# A minibinder against a Clostridium bS18 acetyltransferase

The target is [ribosomal protein bS18]-alanine N-acetyltransferase from Clostridium.

Target sequence: MNVHVSIMDENDIDDVLEISNLSFSSPWSRLSYEQELNNTLAKYFVAKIDNKVVGFIGTWIIVDESHITNVAVHPNYRKLGIGSKLIESMLSYCNEKNCTAYTLEVRESNKAAISVYEKHGFIIDGIRKEYYQDNKENALLMWLRIN

Starting binder sequence: MTEKDKLDEEEAKRAAKRHARRVFRGEIPKEKVIAKLEEMLAVNAAGLVRFTDELVQFLKDLVEELKAFKQ

A model of the two together, with the target as the first chain:
Amino acid sequence: MNVHVSIMDENDIDDVLEISNLSFSSPWSRLSYEQELNNTLAKYFVAKIDNKVVGFIGTWIIVDESHITNVAVHPNYRKLGIGSKLIESMLSYCNEKNCTAYTLEVRESNKAAISVYEKHGFIIDGIRKEYYQDNKENALLMWLRIN
Amino acid sequence: MTEKDKLDEEEAKRAAKRHARRVFRGEIPKEKVIAKLEEMLAVNAAGLVRFTDELVQFLKDLVEELKAFKQ
């Protein structure tokens, strides 16, 4: 099984929408993903198996900080290391663009995602109470700093 | 695996404040931060994101403060 990560383009939107609708409680519209592809602050990556998008990651770059906006892996392709490959590719790209810090929010209950982020060097740096509106769950604020 | 849907407007505001403090401490050129804040305003004006009026005004005020700062 060969996973290939590349920069997201408009041809990926249908597959990204499917994953987004399966993964998020308040998924973005097609228009929002179309706008994000034209947003100069943003950079999005897709992971593909046999030309099918099986996961994606997006970030906003603000000066030298990458603010991760979305990470999702298709439910049928989870636990195959795809999330880690997406993170690695995003880190490689943004490091080359002189990013020195990376941040995200993650549900406090999402121990699997927290574990993946910790393995990549993210550290819990705070909590945002009642951040997720569907169930009022707290978010953990995590940071990765490259020295 | 993760569920982050969109950059939080409060995080955007915190990032802008953090970079402005770096300018005031002489750690980064003010032009680099101003250019990014103006890009954020331009992306919003183009309809590619939707910032609240409060965030837009905060960013505009911060740009003016940075422009006035002698580095």

All structures here are computed models, and the binding outcomes are predictions drawn from them rather than measurements.

## The binder's N-terminus and first helix

With Glu3Tyr+Glu11Asp, the binder is predicted to hold the target about as tightly as the starting design, which remains the running best. Binder Glu3 lies against target Phe24 and pairs with Arg107, whereas the tyrosine only grazes its neighbours. The shorter Asp11 keeps a salt bridge to target Arg128 but no longer reaches His67.

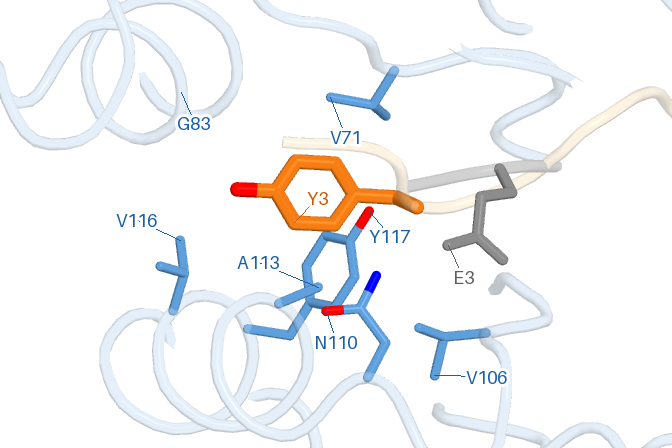
Glu3Tyr, with the old side chain in gray, the new one in orange, and target residues including Val71, Val106 and Tyr117 in blue. These views use one predicted model apiece and draw its polar contacts as dashes; the discussion ignores those that don't recur across predictions.

The modelled interaction of the Arg14Tyr mutant loses a great deal of strength against the running best. Binder Arg14 sits near the like charge of target Arg128, so removing it might seem helpful, yet the tyrosine mutant cannot be placed reliably. The arginine's contacts do not explain the loss.

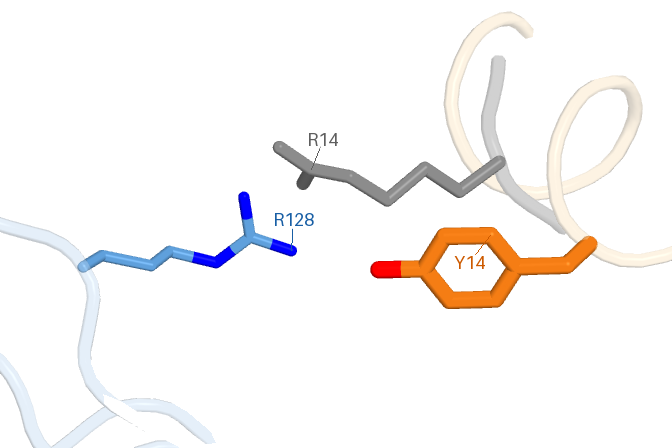
Arg14Tyr, shown with target Arg128.

Thr2Asn, compared with the running best, produces roughly equivalent predicted binding and is not kept. In the N-terminal loop, threonine rests on target Val71 and Tyr117, while asparagine just brushes Phe24 and Asn70. Binder Glu11 also lets go of target His67, again at no evident cost.

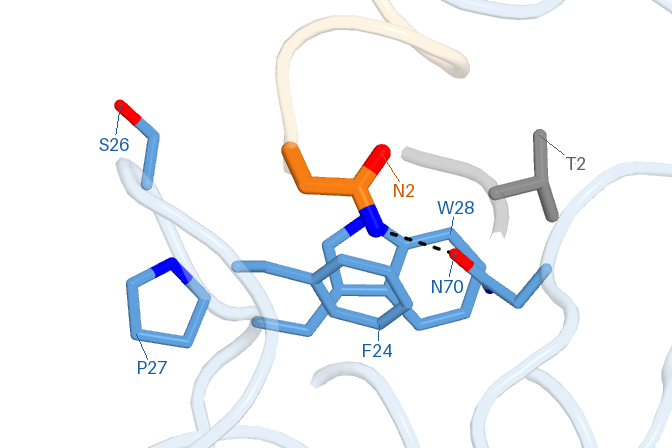
Thr2Asn near target Phe24, Trp28 and Asn70, with the old binder laid onto the new pose.

## Both helices and the loops

Following Leu7Gln+Met40Tyr, the complex is predicted to be more stable, and this mutant becomes the running best. In the first helix, Leu7 touches target Trp60 and His67, while Gln7 only skims Trp28. In the second, Met40 meets only target Leu41, but Tyr40 spans Leu41, Trp60 and Ile62. The binder shifts, bringing its Glu11 against target Trp60 and out of the salt bridge with Arg128. An aromatic ring plausibly covers this hydrophobic patch better, though neither mutation is tested alone.

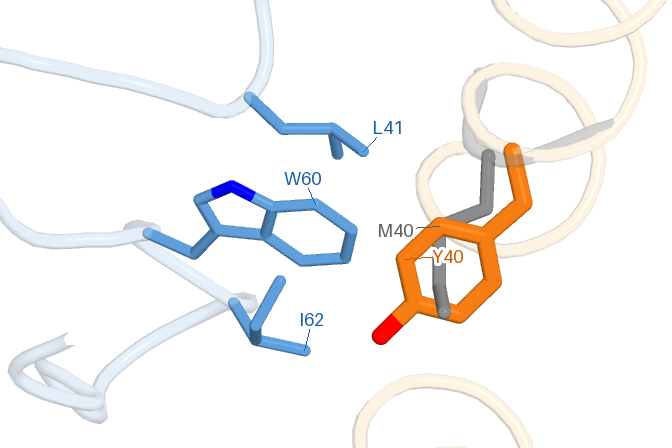
Met40Tyr beside target Leu41, Trp60 and Ile62.

Following Phe69Tyr, predicted binding is essentially unaltered, and the running best stands. Neither ring makes a lasting contact with the target from the binder's C-terminal loop, so the added hydroxyl has no obvious partner.

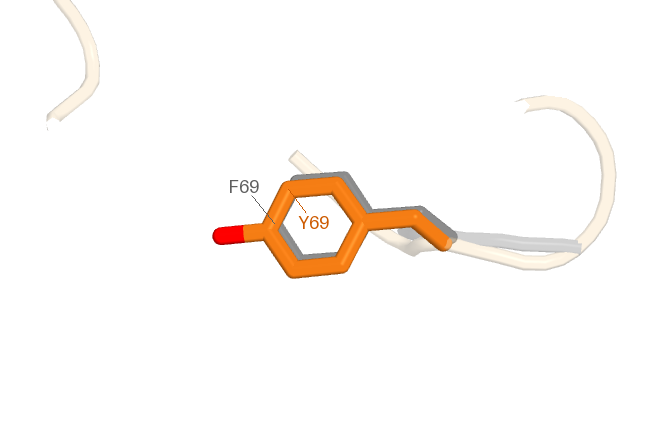
Phe69Tyr, with no target residue close enough to draw.

With His19Tyr+Leu48Lys, the binder is predicted to hold the target far more loosely, and it has no trustworthy placement. Binder His19 hydrogen-bonds to the backbone of target Ile62 and nestles against Ile62, Val63 and Glu65. Binder Leu48, in a loop, leans on target Asn38 and Asn39. Tyrosine may be too long for that backbone bond, or lysine a poor substitute for leucine's nonpolar surface; either could be responsible.

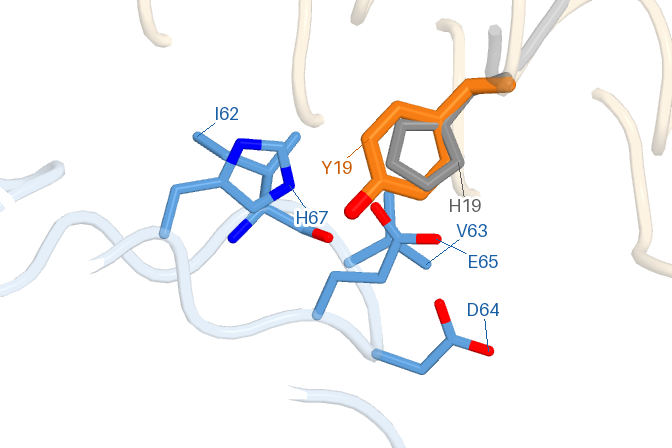
His19Tyr laid onto the earlier pose, near target Ile62, Val63, Asp64 and Glu65.

The computed interaction of the Arg14Gln+Val49Met mutant is much weaker than that of the running best, with no dependable pose. In the running best, binder Arg14 lies along target Arg128 and forms a salt bridge with Glu105, which neutral glutamine cannot do. Binder Val49 touches target Trp60. The result echoes Arg14Tyr, although the longer methionine may contribute.

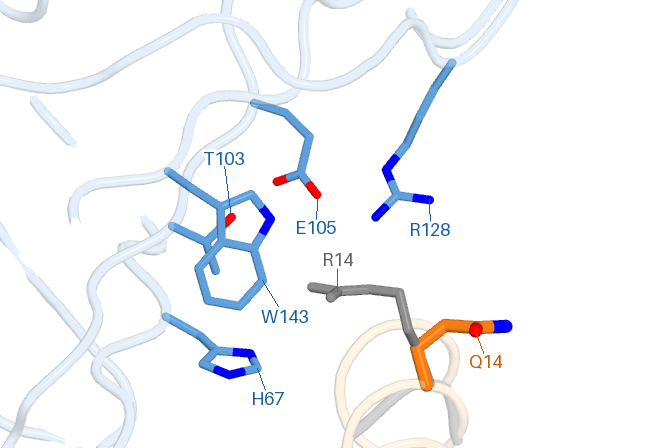
Arg14Gln laid onto the earlier pose, near target Glu105, Arg128 and Trp143.

## The first helix along the target's strands and loops

Lys4Val produces far looser predicted binding than the running best and leaves the binder's position uncertain. Binder Lys4 stretches past target Trp28 and Ser32 to form a salt bridge with Glu36. Valine has neither the reach nor the charge, and its beta branching suits a helix poorly, any of which could matter.

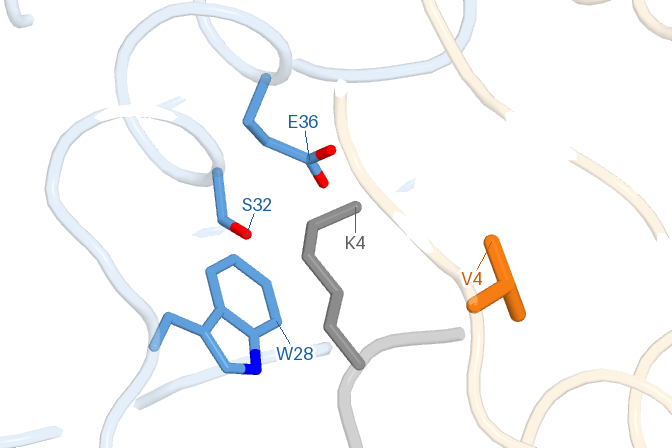
Lys4Val laid onto the earlier pose, with target Trp28, Ser32 and Glu36.

Following Glu11Ala+Arg22Pro, the modelled complex is much less stable, and no convincing arrangement emerges. Alanine cannot reproduce binder Glu11's hydrogen bond to target His67, and proline cannot make Arg22's salt bridges to target Asp64 and Glu65. Proline also lacks a backbone NH and may distort the helix, but the two effects cannot be separated.

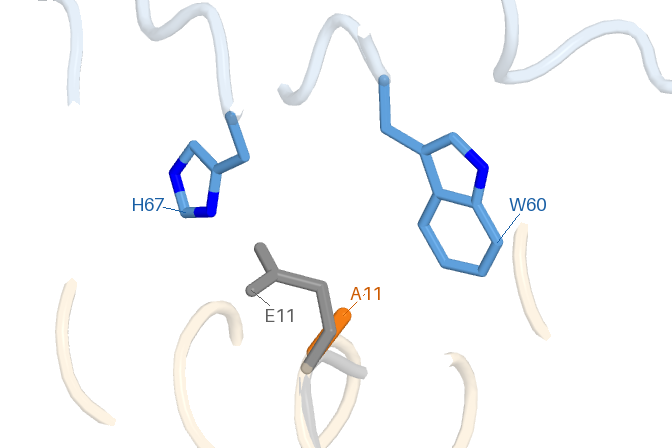
Glu11Ala laid onto the earlier pose, with target Trp60 and His67.

Following Glu11Arg, predicted binding is enhanced, and the mutation joins the running best. Glutamate touches target Trp60 and hydrogen-bonds to His67. Arginine gives up that bond but lies across Trp60, Ile62, His67 and Thr69. It makes no salt bridge, so the gain probably comes from a long, flexible side chain covering more of the strand surface. Binder Glu3, Gln7 and Phe51 also pick up target Gln133, Tyr131 and Trp60, respectively.

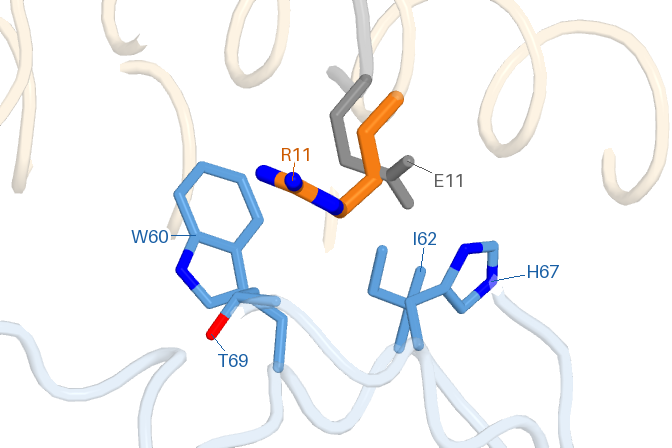
Glu11Arg with target Trp60, Ile62, His67 and Thr69.

With Arg22His, the binder is expected to bind much like the running best, so Arg22 stays. Histidine loses the salt bridge to target Asp64, while binder His19 trades its hydrogen bond to the target Ile62 backbone for one to Asp64. The salt bridge appears dispensable, perhaps because His19 compensates.

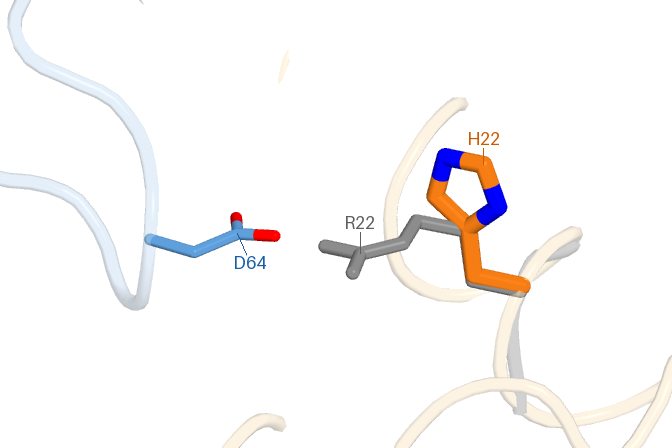
Arg22His with target Asp64.

The predicted interaction of the Arg11Trp mutant falls far below that of the running best. Tryptophan touches and hydrogen-bonds to target His67 but abandons Trp60, Ile62 and Thr69, and the binder's contacts with target Tyr131 and Gln133 go too. Size alone does not seem to serve here: a rigid indole presumably cannot follow the surface as arginine does.

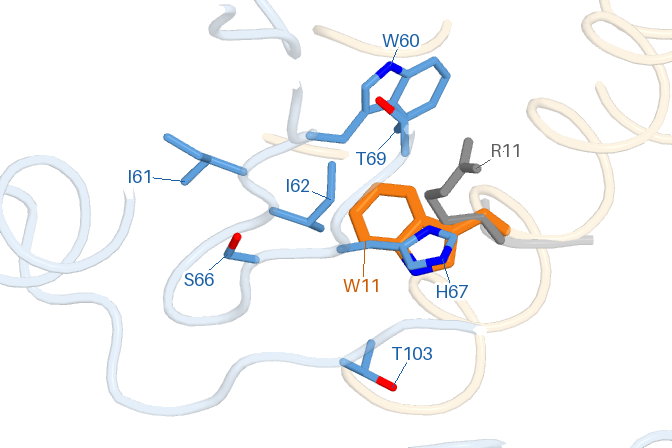
Arg11Trp among target residues including Trp60, Ile62, His67 and Thr69.

## Polar positions around the hydrophobic patch

Arg18Glu+Glu39Ala produces looser predicted binding than the running best. Binder Arg18 pairs with target Glu65 and rests on Trp143, whereas glutamate, likely repelled by Glu65, finds no steady partner. In the second helix, Glu39 hydrogen-bonds to target Thr40 and the Leu41 backbone, while alanine scarcely reaches Leu41. Both mutations remove contacts, so the blame cannot be assigned.

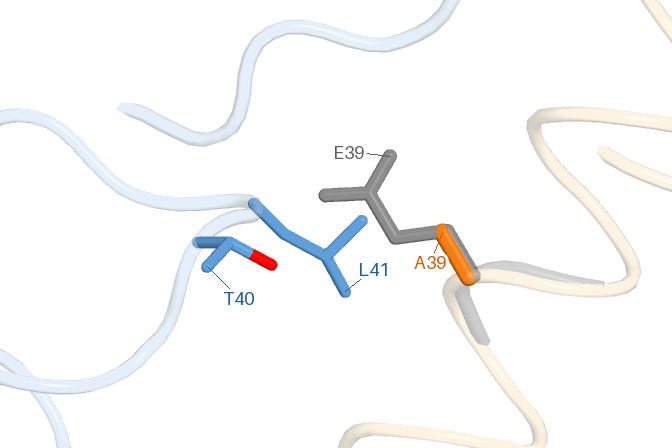
Glu39Ala with target Thr40 and Leu41.

Following Glu10His, the modelled complex is about equally stable, and the mutation is left behind. Binder Glu10 has only a glancing contact with target Tyr131, while histidine settles against Arg128. Binder Glu39 loses its bond to the target Leu41 backbone, and the exchange brings no net gain.

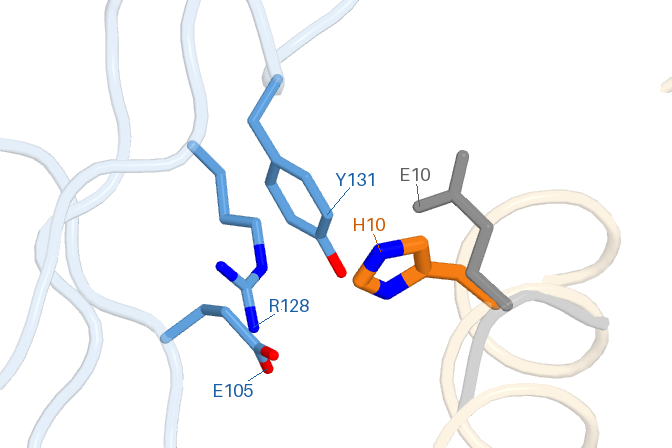
Glu10His with target Glu105, Arg128 and Tyr131.

Following Lys36Ile, computed binding is about the same, so the second helix keeps its lysine. Both side chains lie against target Ile62 and Val63. Isoleucine adds Leu41 but cannot make lysine's hydrogen bond to the Ile61 backbone, and binder Val43 and Phe51 lose their holds on target Leu41 and Trp60. Gains and losses may simply cancel.

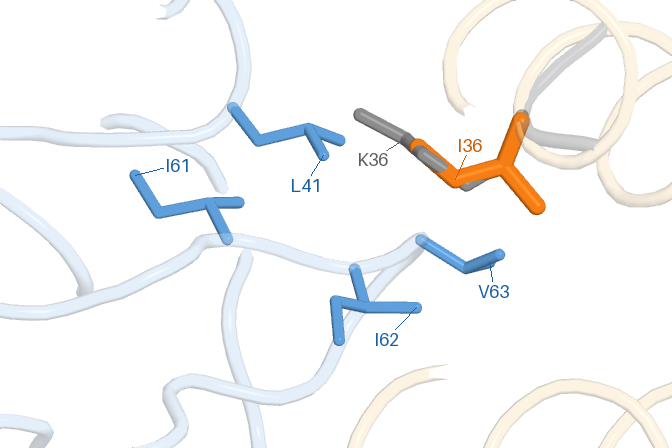
Lys36Ile with target Leu41, Ile61, Ile62 and Val63.

With Arg14Lys, the binder is predicted to bind about as well as the running best, which is unchanged. Lysine lies along target Arg128 just as arginine does. Set beside the tyrosine and glutamine mutants, this suggests that position 14 needs a long, positive side chain, perhaps because target Glu105 is nearby.

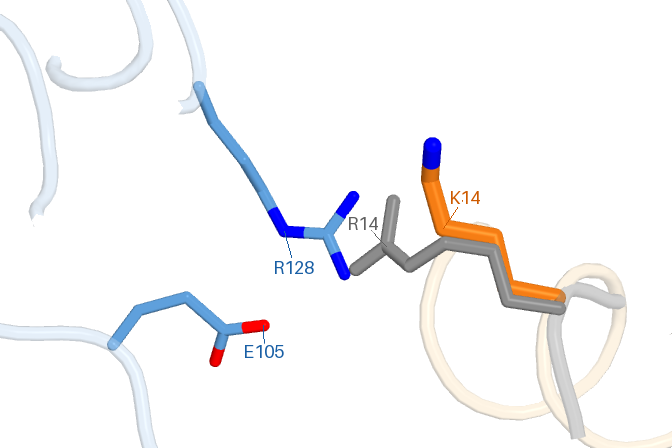
Arg14Lys with target Glu105 and Arg128.

The modelled interaction of the Gln7Phe mutant roughly keeps the strength of the running best, and Gln7 is retained. Glutamine touches target Tyr131, and phenylalanine reaches both Tyr131 and Tyr132. Extra aromatic contact with this target loop appears to buy little.

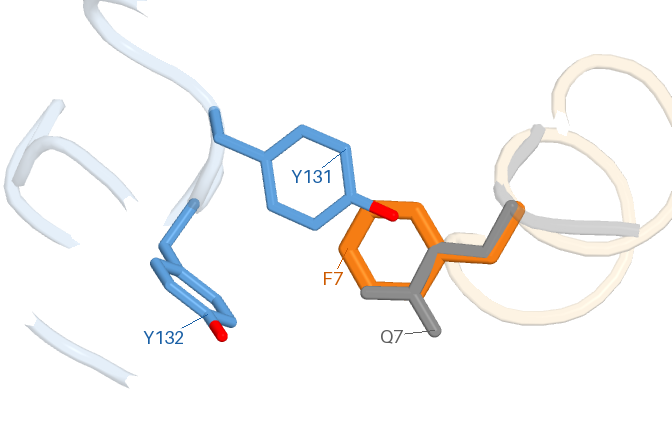
Gln7Phe with target Tyr131 and Tyr132.

## The second helix at target Thr40 and Leu41

Glu39Lys+Val43Trp produces far looser predicted binding than the running best. Binder Lys39 still touches target Leu41 but makes none of glutamate's hydrogen bonds. Where Val43 meets only target Leu41, Trp43 also reaches Asn39 and Trp60. Meanwhile, binder His19 and Lys36 lose their bonds to the target backbone. The charge reversal, the added bulk or both may unseat the helices.

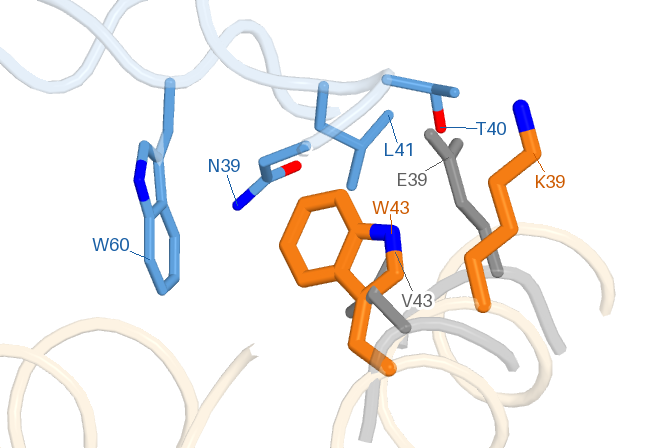
Glu39Lys+Val43Trp with target Asn39, Thr40, Leu41 and Trp60.

Following Glu39Trp, the complex is predicted to be much less stable than with the running best. Tryptophan keeps contact with target Thr40 and Leu41, and even a hydrogen bond to Thr40. The bond to the Leu41 backbone goes, but it also goes in several harmless mutants, so it is an unlikely sole cause. Binder Leu48 slips off target Gln35 as well. Bulk or lost charge may matter; the contacts do not account for so large a drop.

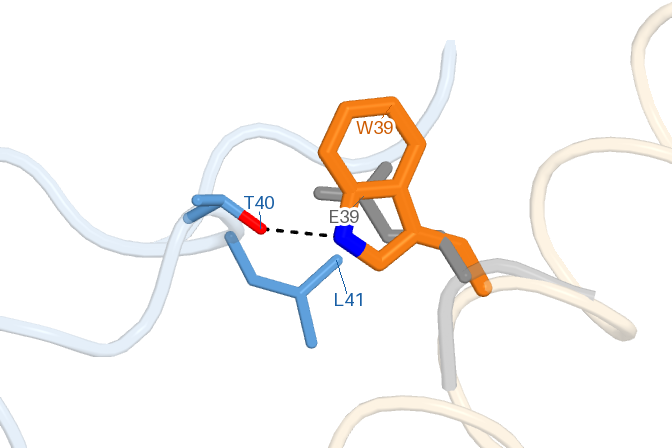
Glu39Trp with target Thr40 and Leu41.

## The whole interface

The best design overall carries Leu7Gln+Glu11Arg+Met40Tyr. It is predicted to bind far better than the starting design, and its interface is modelled with confidence.

Final binder sequence: MTEKDKQDEERAKRAAKRHARRVFRGEIPKEKVIAKLEEYLAVNAAGLVRFTDELVQFLKDLVEELKAFKQ

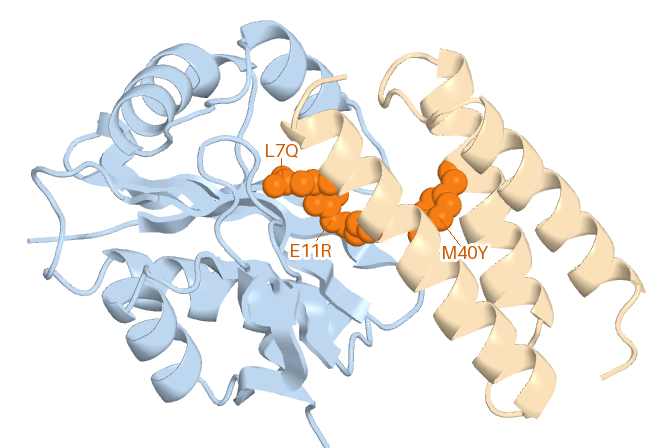
The final complex, with the target in pale blue, the binder in pale orange, and side chains that differ from the start as orange spheres.

The predictions favor a binder that covers the target's hydrophobic patch at Leu41, Trp60 and Ile62. The clearest single gain is a long, flexible arginine at binder position 11. Tyrosine at 40 is favored in combination with glutamine at 7, and binder Ala15, Val43, Val49 and Phe51 complete the nonpolar cover.

Around the patch, the models favor lysine at binder position 4, reaching target Glu36, arginine or lysine at 14, and glutamate at 39, facing target Thr40 and Leu41. Binder Arg18, His19 and Leu48 also look worth keeping, though that evidence comes only from double mutants. Positions 2, 7, 10, 22, 36 and 69 tolerate the single substitutions tried.

The predictions disfavor large aromatic rings at binder positions 11, 14 and 39 and a short, branched side chain at 4, and they cast suspicion on proline at 22. Added contact alone is a poor guide: it seems to pay only when the side chain fits the surface and leaves its neighbours well seated.